# A nanobody against an isochorismatase-like protein from Campylobacterales

Target, an isochorismatase-like domain-containing protein (possibly one domain of it): MKTFEYGLYKPSEALLVVIDIQERLAPLMFSERNLIKNANTLLKGAGILGVRTLITEQYPKGLGSTDNRVEFDKDNVAVLEKTSFSIFGNTQITDFIVRSGAKNLIICGIESHICVLQSVLHALNLGLAVWVAQDGLSSRTQENHLNAIELMRSKGAHISCVESLLFGAMPESKNECFKEISALIK

Starting nanobody: QVQLVESGGGLVQAGGSLRLSCAASGFTSRIAMSWWYRQAPGKEREWVAAINGSGSETWYADSVKGRFTISRDNAKNTVYLQMNSLKPEDTAVYYCNVLERYRDGFTESYWGQGTQVTVSA

Here is the predicted structure of the unmutated complex.
Amino acid sequence: MKTFEYGLYKPSEALLVVIDIQERLAPLMFSERNLIKNANTLLKGAGILGVRTLITEQYPKGLGSTDNRVEFDKDNVAVLEKTSFSIFGNTQITDFIVRSGAKNLIICGIESHICVLQSVLHALNLGLAVWVAQDGLSSRTQENHLNAIELMRSKGAHISCVESLLFGAMPESKNECFKEISALIK
Amino acid sequence: QVQLVESGGGLVQAGGSLRLSCAASGFTSRIAMSWWYRQAPGKEREWVAAINGSGSETWYADSVKGRFTISRDNAKNTVYLQMNSLKPEDTAVYYCNVLERYRDGFTESYWGQGTQVTVSA
């Protein structure tokens, strides 16, 4: 546990992955409103902190593209498609993650018990640290969501929340990003 | 004291081979994923290859695929990069980057100091 040089993770060695928050899926989630709000907070915070971001889409021809309420910088955030549940079942996505040099994945998205769960477990198997923003996850039912969170925790994922993860990039309040992140969370 | 030492660089003629080593010492936990990067003068650092903790999966940049092979010896905590059919455009400082994984799920990453590879025409 060597967090003295940074809070929880080094931003330059982290990758935010926003999984499958799509037009035809997001409205079905039990916590839809909070899912969108918290995903946007995490996306904006990652931009301020210089954390690279990847957005994935499950079969967008059938499930639609990323929900238009999800706000991101299209010039700086990659969007990659998959038909596998795990993000690691797609070679372009896997190559993106490996090329990024990320040692920490920060995860939000849907569904907690399907694409998110499989992606988290596969990332842990590669030896990556995985931080799950549980308030940025959802499923069609709360029961499946909570079950998935407990399974991810039992397998070594760090179950956290958006606020902790944004401040986790900063070891102290005199960090140059502190004021902007604080304003975002207020 | 955690240390990473790259070695095996040097001057070689085009078409030749070199084997780089990245020896890790002072770690208290398991080394997981490892990467090789390179940086030519006046250029940004670029990714070259990666290997998972067991050595069962490897990844390569398109520019080196088929010529370079990454491997590891976990008993020695050492990662290797075998570079064959070297070209002048492979000239760069080569850096290893390794990930230490602790039992509590936290990780730490470390960089070597770099080793110079020069490929003459």
């Amino acid at each position: 546990m060597k967090t003295f040089e940074y809070g929880l993770y080094k931003p330059s060695e982290a990758l935010l992955v926003v999984i499958d928050i799509q037009e035809r899926l997001a409205p079905l989630m039990f916590s839809e409103r909070n899912l969108i709000k918290n995903a946007n907070t995490l996306l904006k915070g990652a931009g301020i902190l210089g954390v690279r971001t990847l957005i994935t889409e499950q079969y967008p021809k059938g499930l639609g593209s990323t929900d238009n309420r999800v706000e991101f910088d299209k010039d700086n955030v990659a969007v990659l498609e998959k038909t596998s549940f795990s993000i690691f079942g797609n070679t372009q996505i896997t190559d993106f993650i490996v090329r990024s040099g990320a040692k920490n994945l920060i995860i939000c998205g849907i569904e907690s018990h399907i694409c998110v769960l499989q992606s988290v477990l596969h990332a842990l198997n590669l030896g990556l640290a995985v931080w799950v923003a549980q308030d940025g996850l959802s499923s069609r039912t709360q029961e499946n969501h909570l079950n998935a969170i407990e399974l991810m925790r039992s397998k070594g994922a760090h179950i956290s929340c958006v606020e902790s993860l944004l401040f986790g990039a900063m070891p102290e309040s005199k960090n140059e990003c502190f004021k902007e992140i604080s304003a975002l969370i207020k | 004291q955690v240390q990473l030492v790259e070695s095996g660089g040097g001057l070689v003629q085009a078409g030749g081979s070199l084997r780089l080593s990245c020896a890790a010492s002072g770690f208290t936990s398991r080394i997981a994923m490892s990467w090789w990067y390179r940086q030519a003068p006046g250029k940004e650092r670029e990714w070259v290859a990666a290997i998972n903790g067991s050595g069962s999966e490897t990844w390569y940049a398109d520019s080196v695929k088929g010529r370079f092979t990454i491997s590891r010896d976990n008993a020695k905590n050492t990662v290797y990069l075998q570079m064959n059919s070297l070209k002048p455009e492979d000239t760069a400082v080569y850096y290893c980057n390794v990930l230490e994984r602790y039992r509590d799920g936290f990780t730490e990453s470390y960089w070597g100091q770099g080793t110079q590879v020069t490929v003459s025409a």

The site on the target comprises helical residues T94, D95, V98, R99 and L124 to L126, strand residues A129, W131 and H158, and loop residues G101 to K103, G127, L128 and G156. The nanobody's CDR1, CDR2 and framework W47 lie around target V98, while its CDR3 reaches from target K103 to H158. Numbering is sequential along each chain rather than following an antibody scheme.

Every structure and outcome here is a computational prediction, and none is measured. Replacements are always in the binder, and each variant is compared with the parent sequence, the best design up to that point.

1. The first variant combines M33L, R101Y and T107N. In the parent, M33 rests against target V98 and L126, R101 hydrogen-bonds to the backbone of target L124, G127 and L128, and T107 lies against target A129. The variant scores far below the parent and has no reliable predicted placement. Losing the arginine's bonds is a plausible cause, but the three changes cannot be separated here.

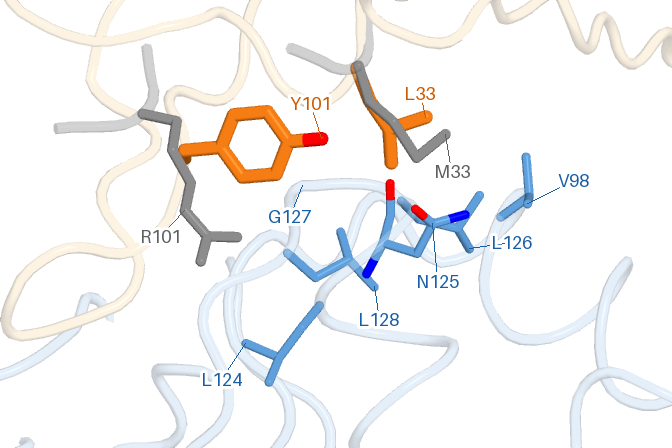
M33L and R101Y overlaid on the parent's pose near target V98 and L124 to L128, with old side chains gray, new ones orange and target residues blue. Only one of the repeated predictions is pictured each time, with dashes for its possible hydrogen bonds; only those that persist from model to model count as bonds in the text.

2. R101Y is made alone, removing the guanidinium group that bonds to the backbone of target L124, G127 and L128. The result scores far below the parent, and the binding mode becomes uncertain. Arginine can donate hydrogen bonds to several carbonyls at once, which tyrosine cannot, and this parent probably depends on them.

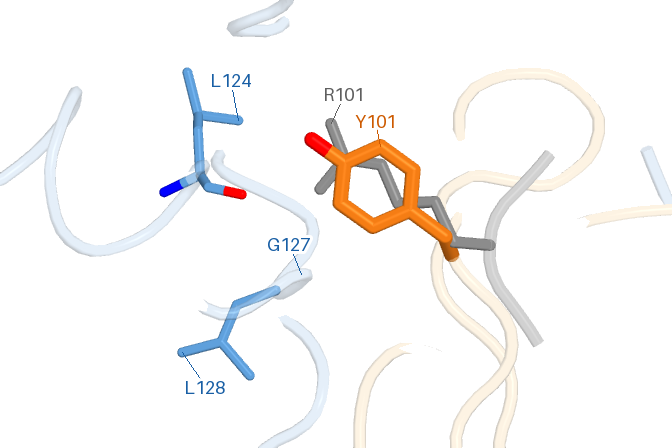
R101Y overlaid on the parent's pose beside target L124, G127 and L128.

3. A32G accompanies R101Y, removing a methyl group that sits against target G127 as well as the arginine's backbone bonds. This pair also scores far below the parent, without a dependable model of the complex. In this sequence, trimming position 32 does not make up for the change at 101.

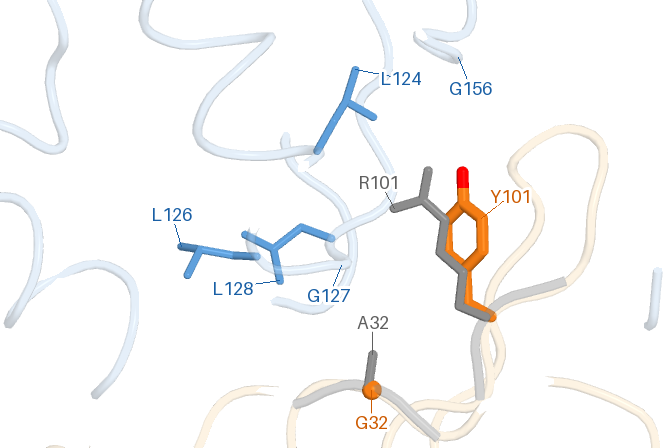
A32G and R101Y overlaid on the parent's pose near target L124 and L126 to L128.

4. T107N replaces the CDR3 threonine that lies against target A129. The variant scores far above the parent and takes its place. N107 hydrogen-bonds to the backbone of target K103 and G127. Binder L99 moves its contact from target L128 to G127, and binder R101 gives up its bond to L128. The asparagine amide reaches farther than the threonine hydroxyl, and the gain probably comes from its bridging two target loops.

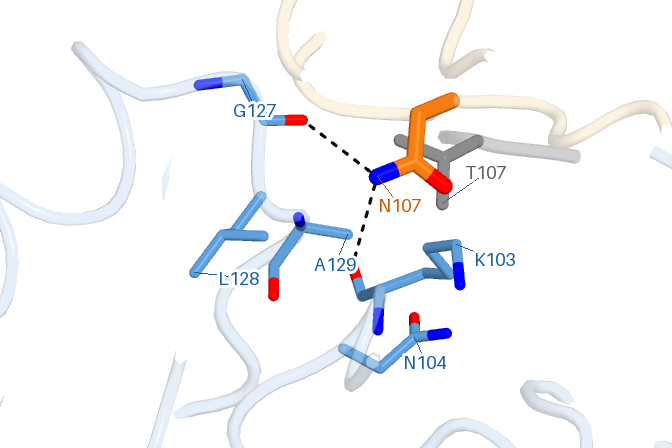
T107N among target K103, G127, L128 and A129.

5. N52Y puts an aromatic ring in CDR2, where the asparagine only grazes target L126. It scores far below the parent, and no trustworthy complex is predicted. So light a contact does not explain the loss, though there may be too little room for the ring.

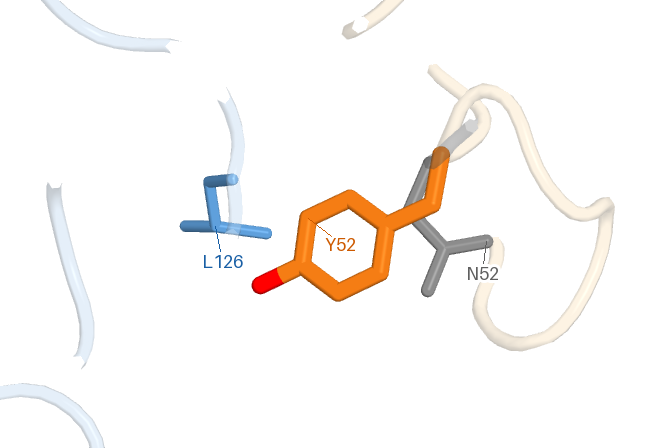
N52Y overlaid on the parent's pose next to target L126.

6. M33L, S56D and Y102F are made together. M33 rests against target V98 and L126, whereas S56 and Y102 have no consistent partner on the target. The combination scores above the parent and is carried forward. L33 forms a main-chain hydrogen bond with the backbone of target L126, while D56 and F102 still make no regular contact. Binder W59 gains target D95, binder W47 loses target V98, and binder S109 loses its bond to target E13. The shorter leucine may let CDR1 settle closer, but none of the three replacements is tested alone.

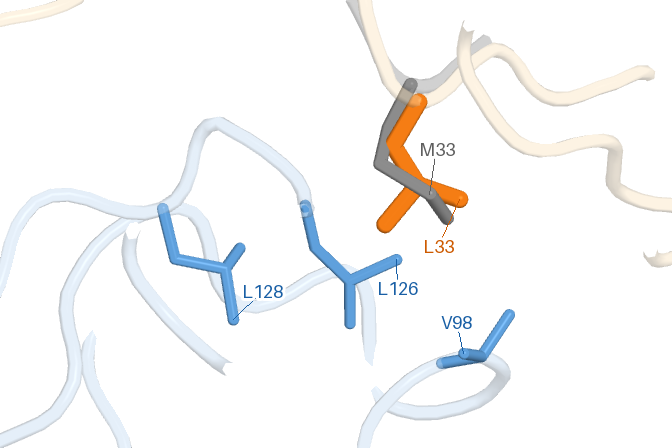
M33L beside target V98, L126 and L128.

7. R101Y is applied to the updated parent, whose arginine bonds to the backbone of target L124 and N125 and leans on G127. The variant scores far below that parent and cannot be placed with confidence. The arginine's bonds apparently still matter, even with binder N107 present.

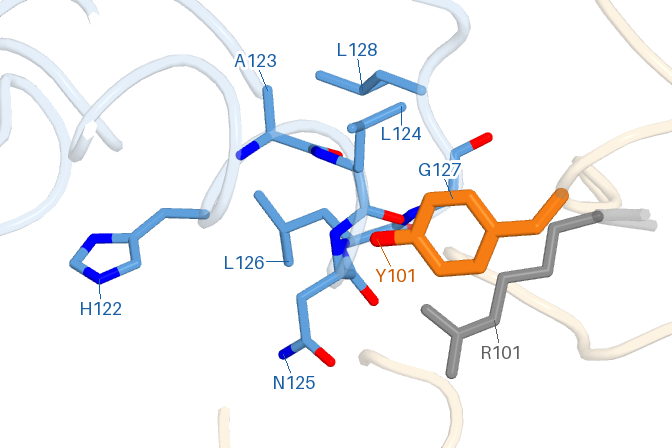
R101Y overlaid on the parent's pose along target H122 to L128.

8. S54D joins R101Y. S54 has no lasting contact with the target, and R101 holds the backbone of target L124 and N125. The pair scores far below the parent, again with an unresolved binding mode. R101Y alone does the same, so little is learned about the aspartate.

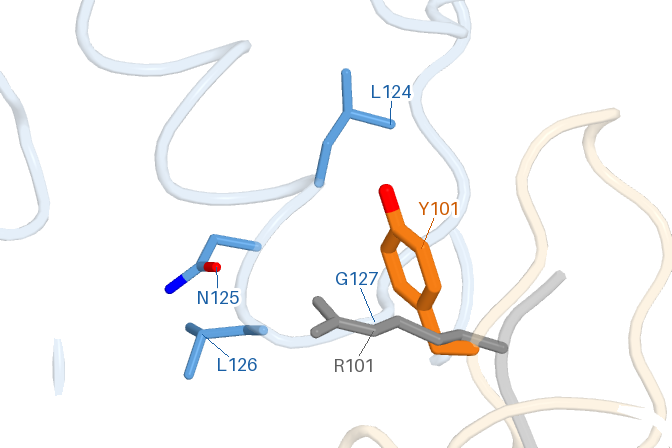
R101Y overlaid on the parent's pose near target L124 to G127.

9. A32G and R101Y are paired in the current parent. Here A32 brushes target L126 and G127, while R101 bonds to target L124 and N125 and leans on G127. The variant scores above the parent and succeeds it. Y101 lies against target G127, G32 just reaches L126, and binder L33 gains contacts with target L126 and L128. Since variant 7 differs only by keeping A32, the glycine is what makes tyrosine acceptable, perhaps by leaving room for the ring against the exposed backbone at G127. Yet the same pair scores far below its parent in variant 3, so the benefit also depends on one or more of the replacements adopted since.

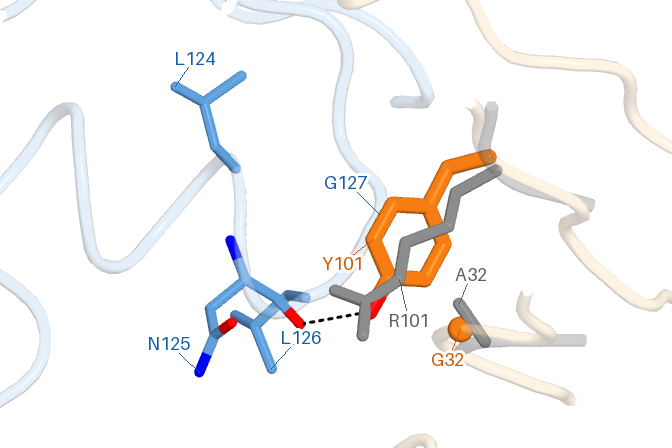
A32G and R101Y beside target L124 to G127.

10. L99W, Y101L and F106P alter three CDR3 contacts: L99 with target K103, G127 and L128, Y101 with G127, and F106 with W131 and H158. The variant scores far below the parent and yields no credible placement. Tryptophan may crowd the leucine's space, and the other two replacements remove flat rings, but their shares of the loss are unknown.

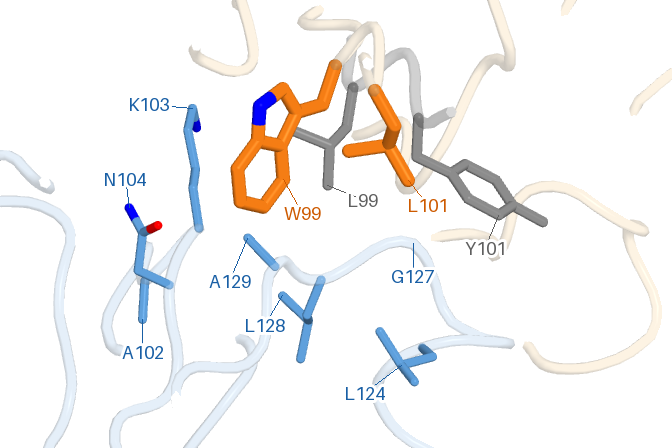
L99W and Y101L overlaid on the parent's pose near target K103 and G127 to A129.

11. E57D, Y101F and D104E are all conservative replacements. E57 makes no regular target contact, Y101 covers target G127, and D104 skims target G156 and H158. Together they score far below the parent, leaving the complex ill-defined. The tyrosine hydroxyl or the length of an acidic side chain may matter, but the contacts offer no clear explanation.

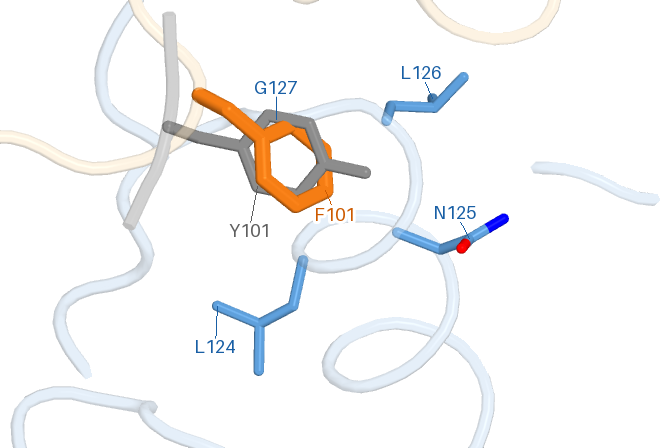
Y101F overlaid on the parent's pose near target L124 to G127.

12. The next variant carries N52K, Y101F and N107K. N52 grazes target L126, Y101 covers G127, and N107 bonds to the backbone of K103 and G127. It scores far below the parent, with no reliable docking geometry. Lysine at 107 is a likely contributor, since it removes the bridging amide and puts a positive charge near target K103.

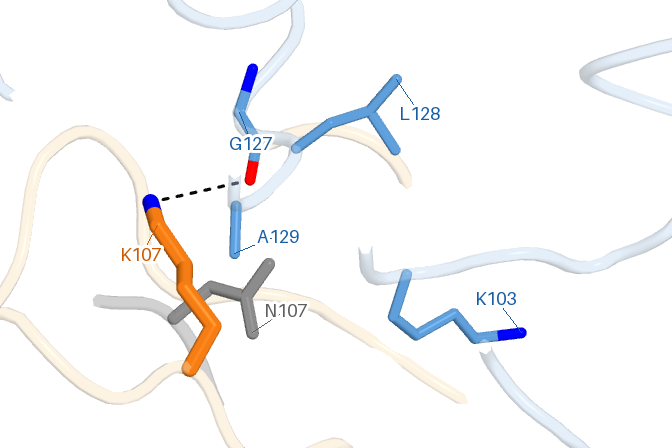
N107K overlaid on the parent's pose near target K103 and G127 to A129.

13. Y101N and N107T remove the ring on target G127 and the amide bonded to target K103 and G127. The variant scores far below the parent. N101 touches G127 and bonds to its backbone, while T107 returns to target A129. Binder L33 loses its bond to target L126 and its contact with L128, and binder L99 loses G127. The new bond apparently cannot offset this wider loosening. The result agrees with variant 4 on the value of N107, although Y101N may contribute.

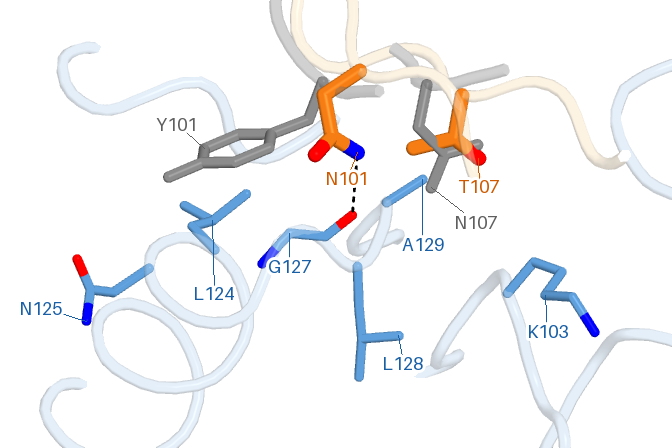
Y101N and N107T near target K103, G127, L128 and A129.

14. L33Y, W59R and F106H span all three CDRs. L33 bonds to target L126 and nestles against L126 and L128, W59 covers T94 and V98, and F106 meets W131 and H158. This set scores far below the parent, and the nanobody is modelled in a different position. Y33 touches target N76, V77, A78 and F96, and H106 skims target S65. R59 contacts target S100 and bonds to its backbone, but sits near the like charge of target R52. Making three hydrophobic contacts more polar probably undermines the original fit.

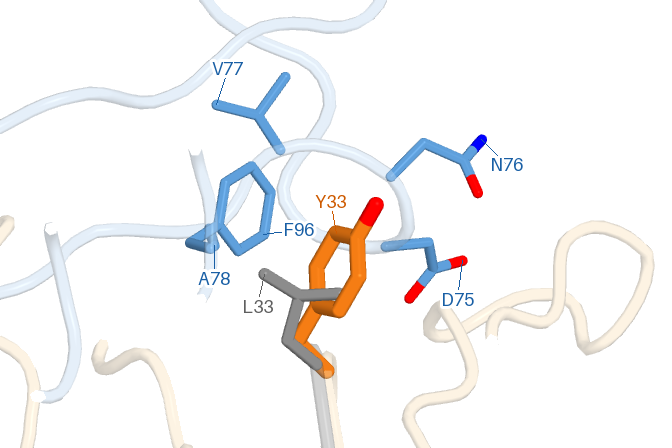
L33Y near target D75 to A78 and F96, with the parent overlaid on the variant's pose.

15. G32I, L33F and S109D are introduced together. G32 just reaches target L126, L33 sits against L126 and L128, and S109 rests against target K103. The variant scores far below the parent, and its placement is uncertain. Isoleucine would fill the space that glycine seems to leave for binder Y101, and phenylalanine adds bulk next door. Any attraction between D109 and target K103 appears insufficient to compensate.

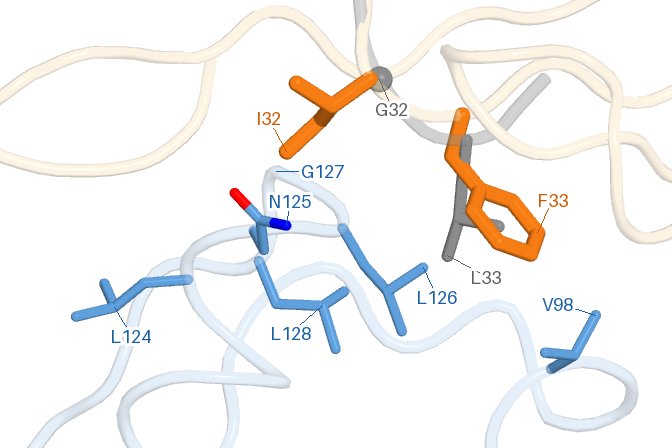
G32I and L33F overlaid on the parent's pose near target V98 and L124 to L128.

16. L33Y is combined with R103N and F106Y. L33 contacts target L126 and L128, binder R103 brushes target G156, and F106 meets target W131 and H158. These changes score far below the parent and give no dependable complex. Position 33 may be too tight for a ring, as variants 14 and 15 also suggest, though each includes other replacements.

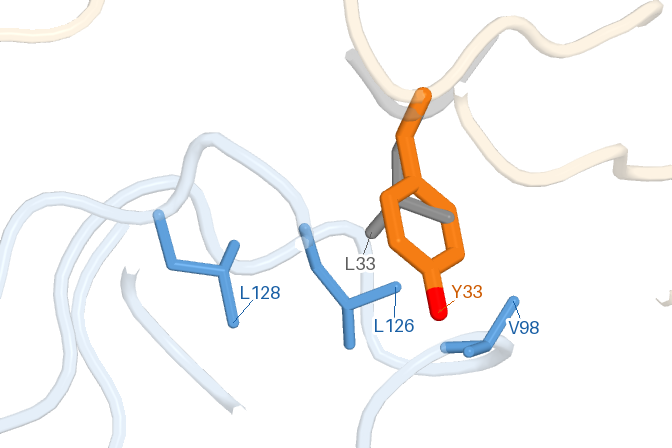
L33Y overlaid on the parent's pose beside target V98, L126 and L128.

17. L99I moves a branch point in the side chain that contacts target K103, G127 and L128. The isomer scores far below the parent. The nanobody shifts, and although I99 keeps K103 and G127, both it and binder L33 lose target L128. Size and hydrophobicity hardly change, so shape is the likely cause: isoleucine branches nearer the backbone and seems to fill this space less well.

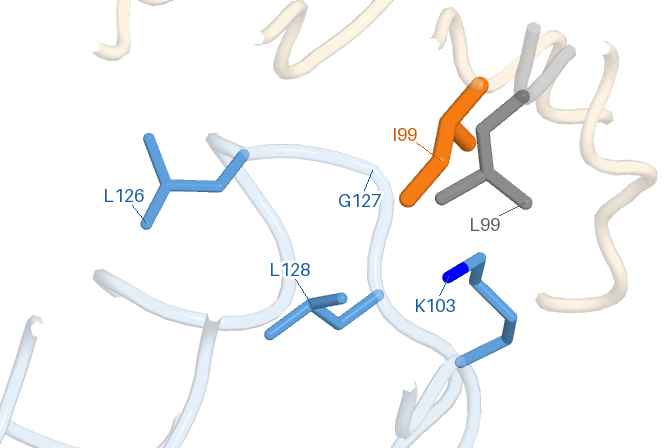
L99I among target K103 and L126 to L128.

18. L99D, Y101H and N107K replace the three CDR3 residues that meet target G127, of which L99 also touches K103 and L128 and N107 also bonds to K103. The variant scores far below the parent, with no convincing binding mode. It puts a charge in the leucine's largely nonpolar setting, shrinks the ring and removes the bridging amide, any of which could be responsible.

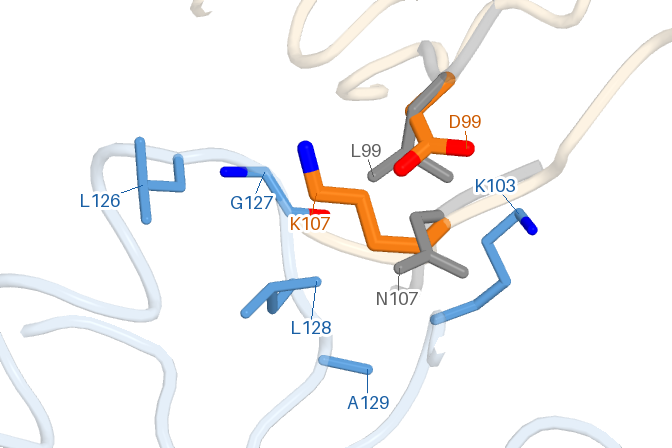
L99D and N107K overlaid on the parent's pose near target K103 and L126 to A129.

The best design is variant 9, carrying A32G, M33L, S56D, R101Y, Y102F and T107N. It scores far above the starting nanobody, and its interface is predicted with confidence.

Final sequence: QVQLVESGGGLVQAGGSLRLSCAASGFTSRIGLSWWYRQAPGKEREWVAAINGSGDETWYADSVKGRFTISRDNAKNTVYLQMNSLKPEDTAVYYCNVLEYFRDGFNESYWGQGTQVTVSA

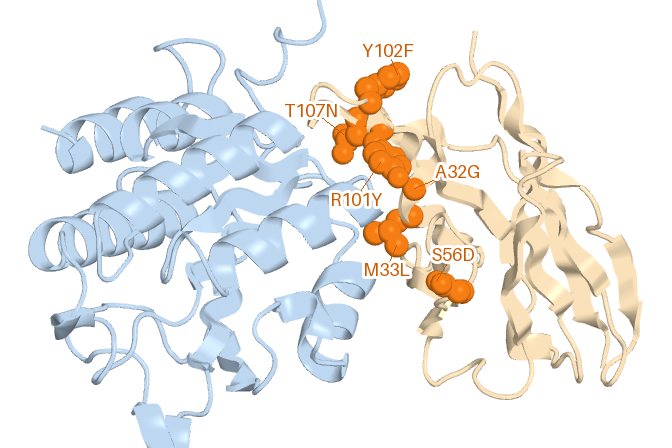
The final complex, with the target pale blue, the binder pale orange and the side chains that differ from the start as orange spheres.

The predictions favor a binder that fits closely around target L126 to L128 and bonds to exposed backbone. The clearest preferences are asparagine at 107, bridging target K103 and G127, and leucine at 99, reaching target L128. Leucine at 33 adds nonpolar contact and a main-chain bond to target L126. Position 101 depends on context: arginine is preferred to tyrosine when 32 is alanine, while tyrosine with G32 is favored only alongside the earlier replacements.

On one flank, the binder's aromatic W35, W47 and W59 cover target T94, V98, R99 and G101, and binder N97 bonds to target K103. On the other, binder F106 meets target W131 and H158, and the backbone of binder G105 bonds to H158. These contacts persist, but none is tested singly, nor is the possible repulsion between binder K65 and target R99.

The predictions argue against isoleucine at 99, tyrosine at 52 and threonine at 107. More tentatively, because the evidence comes from combined replacements, they disfavor bulk at 32, aromatic rings at 33 and charged side chains at 99 or 107.